Edits to a minibinder against PTS Fru IIA

The target is PTS Fru IIA from Lactobacillales.

Target sequence: MIANYLTAHQIQFCPSVATWQAAIQLAAQPLLQNQTINSQYIDAIIQNVYTNGNYFILLPEIAMAHARPENGSLKNGMSFLKLTQAVFFPHQTPVKIIFVIAGENNAAHLQLIEALADFFSNATLTDQLLSVSNKKDLLHLIEQF

Starting binder sequence: NEALRRRLRWLRMKYEIVLAVYNYYFKTAGGNPEQEQVRILAGALDELARQIREAEEAVRAAS

Modelled complex:
């Protein structure tokens, strides 16, 4: 369940960021600070957008940012950033919520992706996620799942 | 019944999310189906496809 990966220290709310690159950097900071990832992982995510497009914007306004584990994912972890004002990814694609996913290997990566996929498969929970405005309410939402 | 239809919608959404991740790894592996991440994700999609078929049959049987 995503509650197993997402604690208060990995949750951020911010009014806005100037660029989608800044949004990825901000979203990833808790994982960089606790050594779940290194800076190469952040660079790899940003490069994936340039090379492969918006491959991880899988639902309206919600991104599941990730790269290959071998590009600097050191431990298993997840982070969450919600913006009050959407930031625009290439092709004028608005995003308000960014999850960063880090698995230490390919199997762990899949487990994290499946945990998010389980959560997003519930349209009511997804709508509630887009309405949440603080860390406490987010933690309650994911723990009820 | 509604519980069966909710599960089917749940499985289909999960399948679409995993498929998008699979397509990313397949593309970045140069279309190599034997690459480890591609194989793992293909296996996950196969299992989801089986669960979707079972859920579809359950919905049909209940209607």
């Amino acid at each position: 369940m995503i509650a197993n990966y997402l604690t208060a220290h990995q949750i951020q709310f911010c009014p806005s960021v100037a660029t989608w690159q800044a949004a990825i950097q901000l979203a990833a900071q808790p994982l960089l600070q606790n050594q779940t990832i290194n800076s190469q992982y952040i660079d790899a995510i940003i490069q994936n957008v340039y090379t492969n497009g918006n491959y991880f914007i899988l639902l309206p306004e919600i991104a599941m940012a990730h790269a290959r584990p071998e590009n600097g994912s050191l431990k298993n972890g997840m982070s969450f950033l919600k913006l009050t004002q959407a930031v625009f990814f290439p092709h004028q694609t608005p995003v308000k919520i960014i999850f960063v996913i880090a698995g230490e290997n390919n199997a762990a990566h899949l487990q994290l992706i499946e945990a998010l996929a389980d959560f997003f498969s519930n349209a009511t929970l997804t709508d509630q996620l887009l309405s949440v405005s603080n860390k406490k309410d987010l933690l309650h939402l994911i723990e009820q799942f | 019944n509604e519980a069966l239809r909710r599960r089917l919608r749940w499985l289909r959404m999960k399948y679409e999310i995993v498929l998008a991740v699979y397509n990313y790894y397949f593309k970045t592996a140069g279309g190599n189906p034997e690459q480890e991440q591609v194989r793992i994700l293909a296996g996950a999609l196969d299992e989801l496809a089986r669960q979707i078929r079972e859920a579809e049959e359950a919905v049909r049987a209940a209607s």

Nothing here is measured in the laboratory; all structures and binding effects are computational predictions.

1. Briefly, what does Ile17Leu, in the binder's first helix, do to binding? Result: It impairs predicted binding, so the starting design remains the reference, the best design so far. Ile17 rests against the target's Ala117 and Phe120, whereas the leucine candidate cannot be placed reliably. The two side chains are equal in size, which suggests that this hydrophobic patch is sensitive to where they branch.

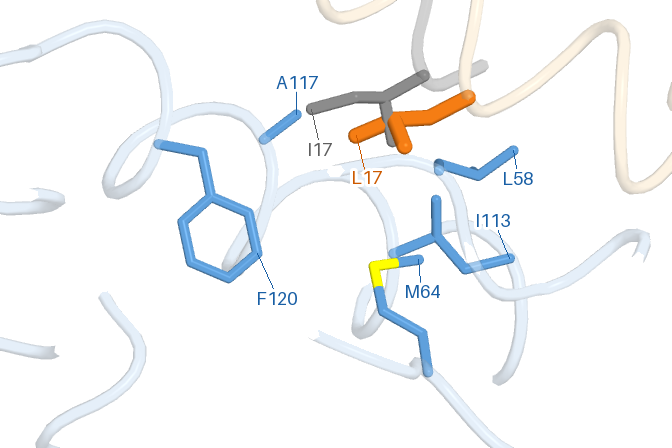
Ile17Leu, with the old side chain gray, the new one orange, and target residues including Ala117 and Phe120 blue. The close-ups each come from a single predicted structure, whose polar contacts are dashed; the text counts only contacts that most of the models share.

2. How does Gln37Leu, in the second helix, affect affinity? Result: Predicted affinity increases, and this candidate becomes the reference. Leucine gives up glutamine's hydrogen bond to the target's Asn106 but still lies against it, while the binder's Tyr24 and Tyr25 gain contacts with target His66. A nonpolar side chain here may let the neighboring helix settle better.

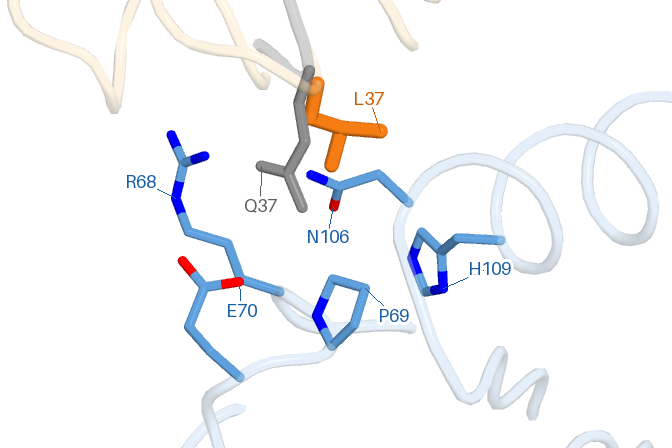
Gln37Leu beside target Arg68, Asn106 and His109.

3. Can you say what Glu36Leu, one position earlier, does to affinity? Result: It lowers computed affinity sharply, and the reference stands. Glu36 touches and hydrogen-bonds to the target's Asn106; with leucine, no convincing bound arrangement emerges. A polar side chain may suit this end of the helix better.

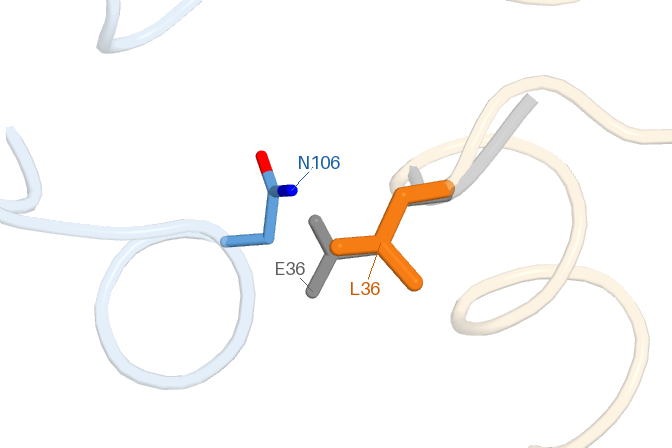
Glu36Leu beside target Asn106.

4. Is binding gained or reduced with Thr28Gln, late in the first helix? Result: Gained, by prediction, and the edit is carried forward. Threonine hydrogen-bonds to the target's Arg68. Glutamine keeps that bond, lies along the arginine and adds a bond to target Asn48, probably because its longer amide side chain can reach both. The binder's Leu37 also picks up target His109.

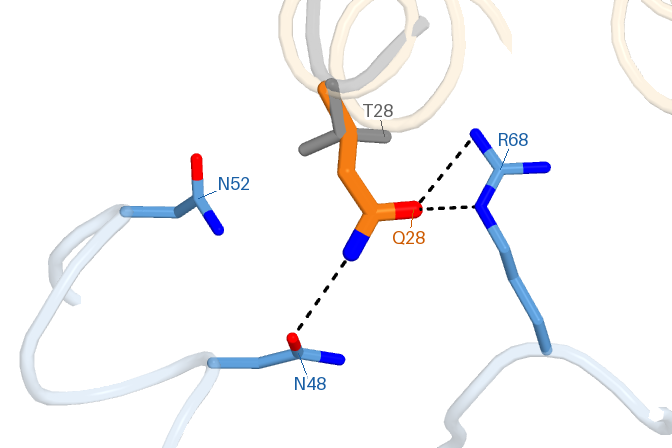
Thr28Gln among target Asn48, Asn52 and Arg68.

5. Does Lys14His, in the first helix, compromise recognition of the target? Result: Yes, predicted recognition suffers severely, and the edit is dropped. Lys14 contacts the target's Glu114, forms a salt bridge with its Asp118 and bonds through the backbone to its Ser121. The histidine candidate has no dependable placement. Shorter and mostly uncharged, histidine is presumably a poor partner for this acidic patch.

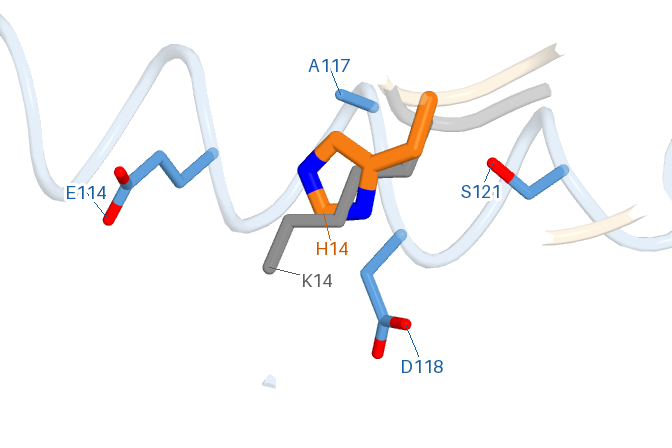
Lys14His near target Glu114, Asp118 and Ser121.

6. In short, what do Met13Phe and Leu37Ser, one on each helix, do to binding? Result: They greatly impair modelled binding, and neither is kept. In the reference, Met13 touches target Ser121, and Leu37 touches target Asn106 and His109. The new complex is too uncertain to interpret, so added bulk at 13, lost packing at 37, or both could be responsible.

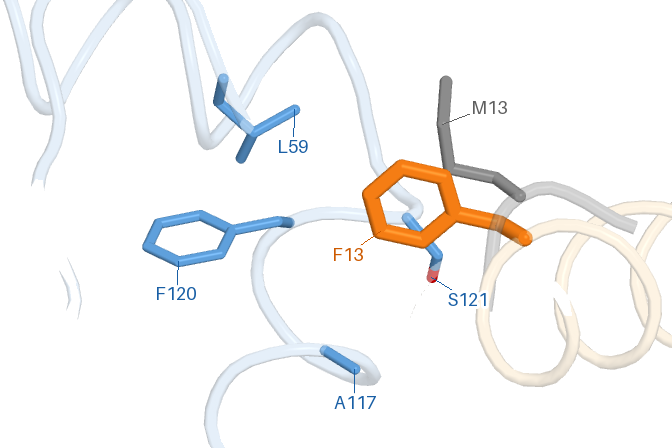
Met13Phe near target Leu59, Phe120 and Ser121.

7. What effect does Tyr25Trp, in the first helix, have on affinity? Result: Predicted affinity decreases steeply, so tyrosine stays. Tyr25 hydrogen-bonds to the target's His66, His109 and Ala67 backbone; tryptophan retains only the His66 bond. The binder's Gln28 also loses target Arg68, and new bonds to target Tyr55 and Asn52 do not compensate. The larger ring, lacking a hydroxyl, seems to disturb a closely fitted polar network.

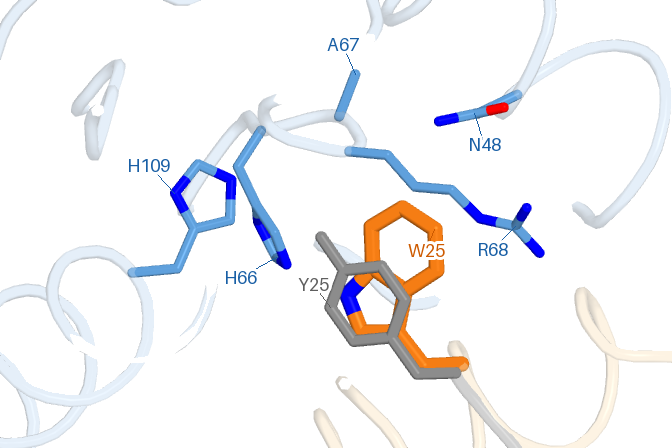
Tyr25Trp among target His66, Ala67, Arg68 and His109.

8. What would you say Gln28Tyr does to affinity? Result: It lowers expected affinity substantially, and glutamine is retained. The hydrogen bonds to target Asn48 and Arg68 give way to simple contact with target Asn52. Among other losses, Gln35 in the binder's loop no longer bonds to that arginine. An aromatic ring apparently cannot reproduce the flexible amide's bridge.

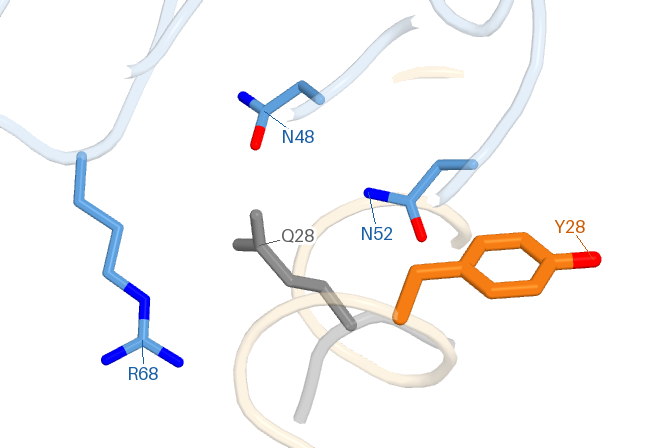
Gln28Tyr among target Asn48, Asn52 and Arg68.

9. Does Leu37Lys bring a gain or a reduction in binding? Result: A large predicted reduction, leaving the reference unchanged. Leucine sits against the target's Asn106 and His109, while the lysine candidate finds no trustworthy docking position. One plausible cause is the cost of bringing a positive charge close to target Arg68.

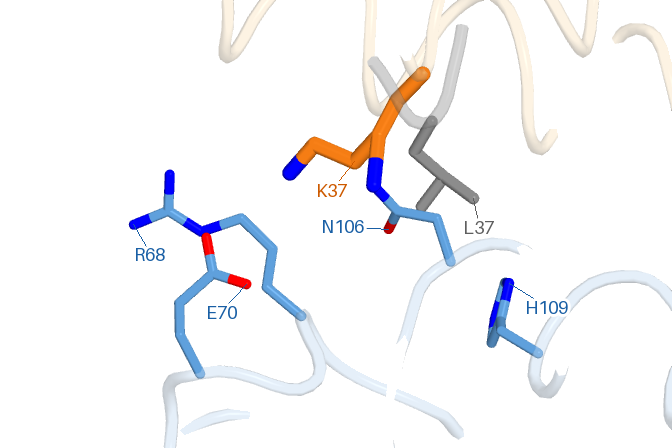
Leu37Lys near target Arg68, Glu70, Asn106 and His109.

10. Is recognition compromised by Tyr24Phe, in the first helix? Result: No, predicted recognition improves, giving a new reference. Removing the hydroxyl removes a hydrogen bond to target Asn48, yet the ring still meets the target's Asn48, Asn52, Tyr55 and His66. No added contact explains the gain; perhaps the bond does not repay the cost of stripping water from the hydroxyl.

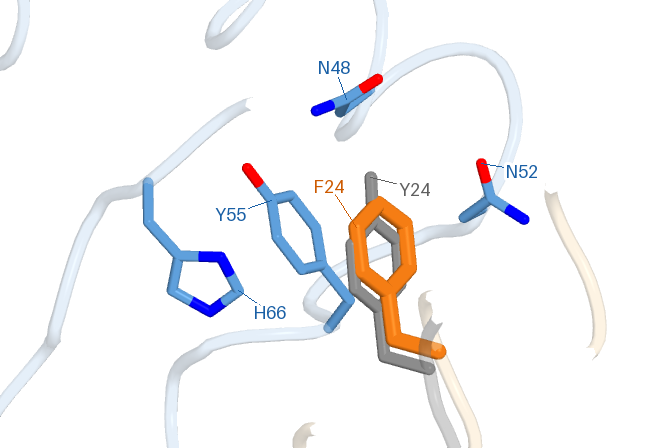
Tyr24Phe among target Asn48, Asn52, Tyr55 and His66.

11. Briefly, how does binding fare with Ile40Asp, in the second helix? Result: Predicted binding is badly impaired, and the edit is set aside. Isoleucine lies against the target's Asn106 and Leu110, which aspartate only grazes. Although the binder's Glu36 and Leu41 gain contacts with those residues, a short, charged side chain probably sits poorly beside a leucine.

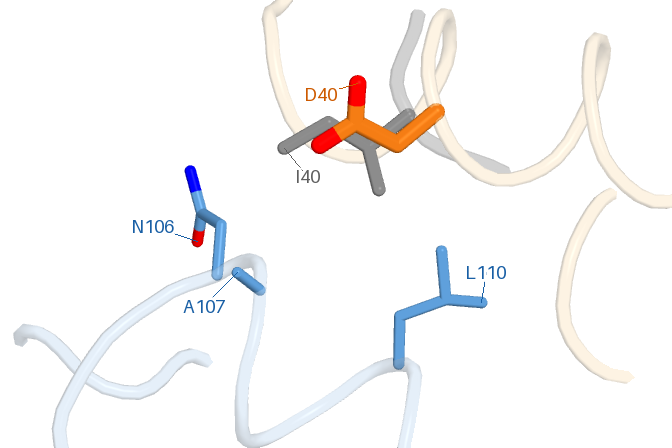
Ile40Asp near target Asn106, Ala107 and Leu110.

12. How does affinity respond to Lys14Arg? Result: Computed affinity decreases, so lysine stays. Arginine makes salt bridges to both Glu114 and Asp118 of the target, where lysine bridges only to Asp118. However, the backbone bond to target Ser121 disappears, and the binder's Trp10, Ile17 and Phe24 lose interactions with target Asp118, Phe120 and His66, respectively. The bulkier charged group may shift the whole helix.

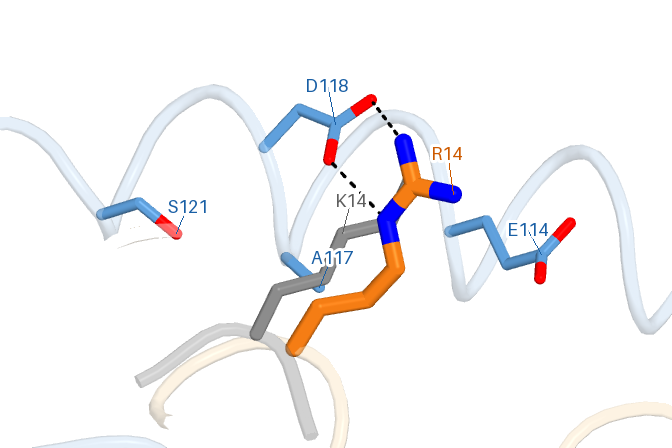
Lys14Arg near target Glu114, Asp118 and Ser121.

13. Can you tell what Met13Glu, in the first helix, does to affinity? Result: It leaves predicted affinity about unchanged, and the reference keeps methionine. Either side chain touches the target's Ser121, which suggests that this contact does not depend on a hydrophobic residue.

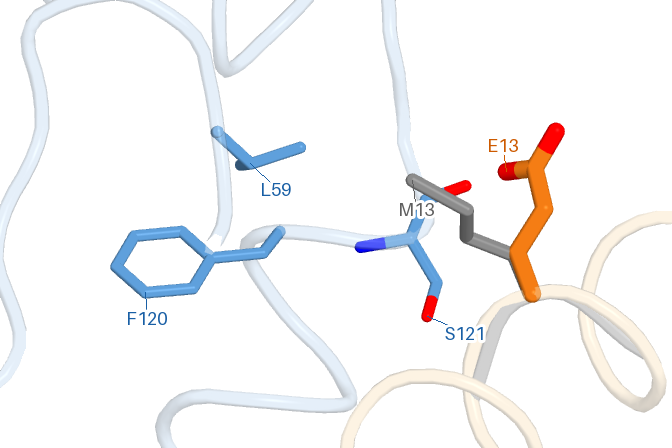
Met13Glu near target Leu59, Phe120 and Ser121.

14. Is binding gained or reduced with Ile17Ala and Glu36Met together? Result: Greatly reduced in the prediction, and both edits are dropped. In the reference, Ile17 meets target Ala117 and Phe120, and Glu36 meets target Asn106; this candidate yields no reliable complex. Alanine would leave the hydrophobic patch less covered, but the effects of the two edits cannot be separated.

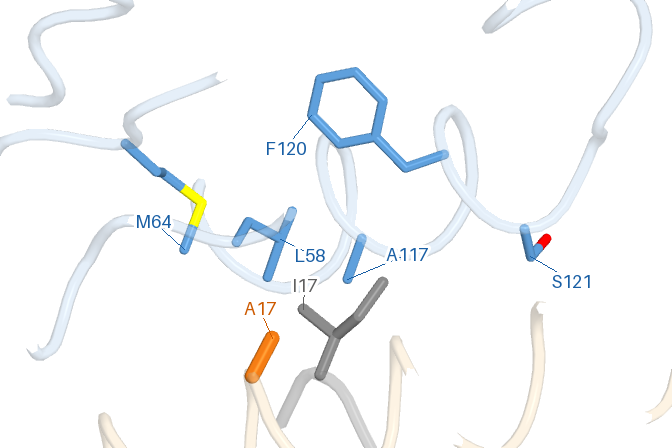
Ile17Ala near target Leu58, Met64, Ala117 and Phe120.

15. Does Lys14His compromise recognition now that the reference carries Phe24? Result: Yes, modelled recognition is again severely compromised, and lysine remains. This time histidine can be placed, touching the target's Ala117 and Asp118 and keeping the backbone bond to its Ser121. It lacks the salt bridge and the contact with target Glu114, supporting the inference that charge and reach matter here.

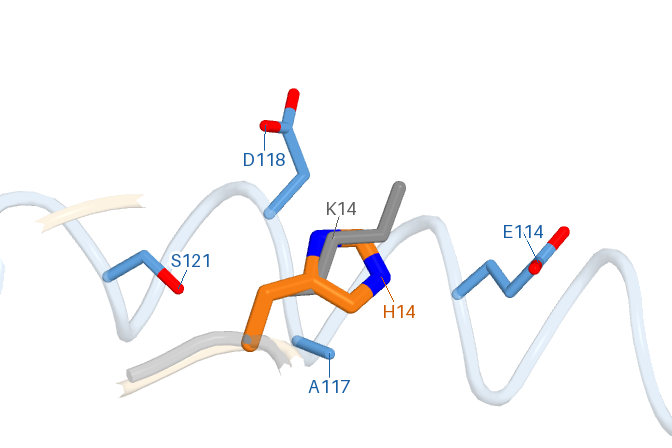
Lys14His near target Glu114, Ala117, Asp118 and Ser121.

16. In short, what do Trp10Glu, in the first helix, and Ile40Leu, in the second, do to binding? Result: They improve predicted binding, and both join the reference. Glu10 still touches target Ser121 but loses tryptophan's contact with target Asp118 and the bond to its backbone. The binder's Lys14 also loses its backbone bond to that serine. Leu40 stays against target Asn106 and leaves target Leu110 to the binder's Leu41, while Glu36 regains its bond to the asparagine. The second helix may be seated better, but neither edit is tested alone, so neither can take the credit.

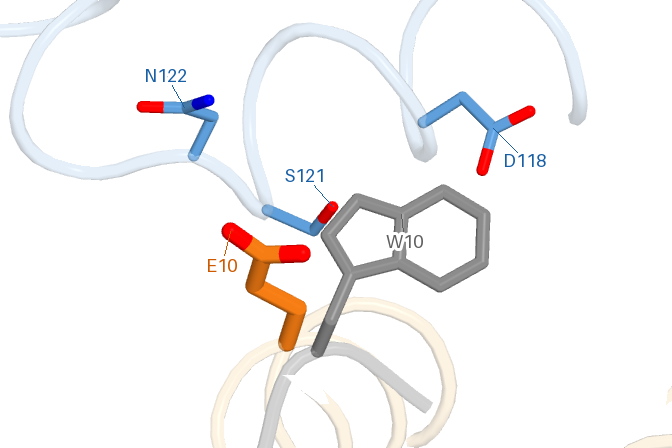
Trp10Glu near target Asp118, Ser121 and Asn122.

The best design overall carries Trp10Glu, Tyr24Phe, Thr28Gln, Gln37Leu and Ile40Leu, and is predicted to bind far better than the starting design.

Final binder sequence: NEALRRRLRELRMKYEIVLAVYNFYFKQAGGNPEQELVRLLAGALDELARQIREAEEAVRAAS

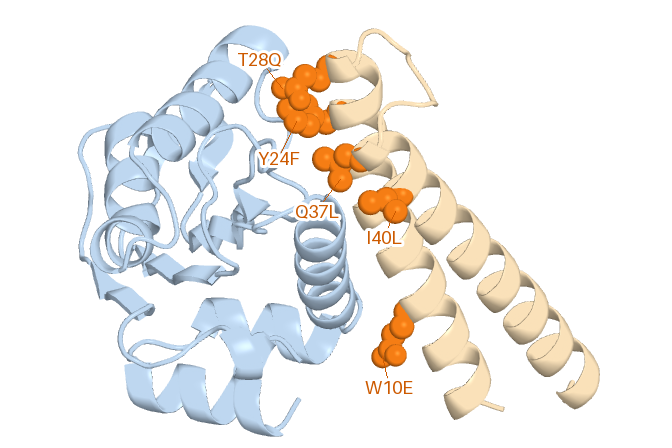
The final complex, with the target pale blue, the binder pale orange, and side chains that differ from the start as orange spheres.

What, then, does this target want from a binder? Along the first helix, the predictions favor lysine at 14 for the target's Asp118, and isoleucine at 17 for its Ala117 and Phe120. They favor phenylalanine at 24 against target Tyr55 and His66, but tyrosine at 25 to bond with target His66, Ala67 and His109. At 28, they prefer a glutamine that links target Asn48 and Arg68. On the second helix, they favor glutamate at 36 and leucine at 37 around target Asn106, with nonpolar side chains at 40, 41 and 44 covering the stretch from there to target Leu110. Position 13 tolerates glutamate, and tryptophan at 10 is dispensable, at least alongside Leu40.

The predictions argue against histidine or arginine at 14, leucine at 17 or 36, tryptophan at 25, tyrosine at 28, lysine at 37 and aspartate at 40. Overall fit appears to matter more than any single bond, since a candidate can lose a hydrogen bond and rank higher, or gain a salt bridge and rank lower.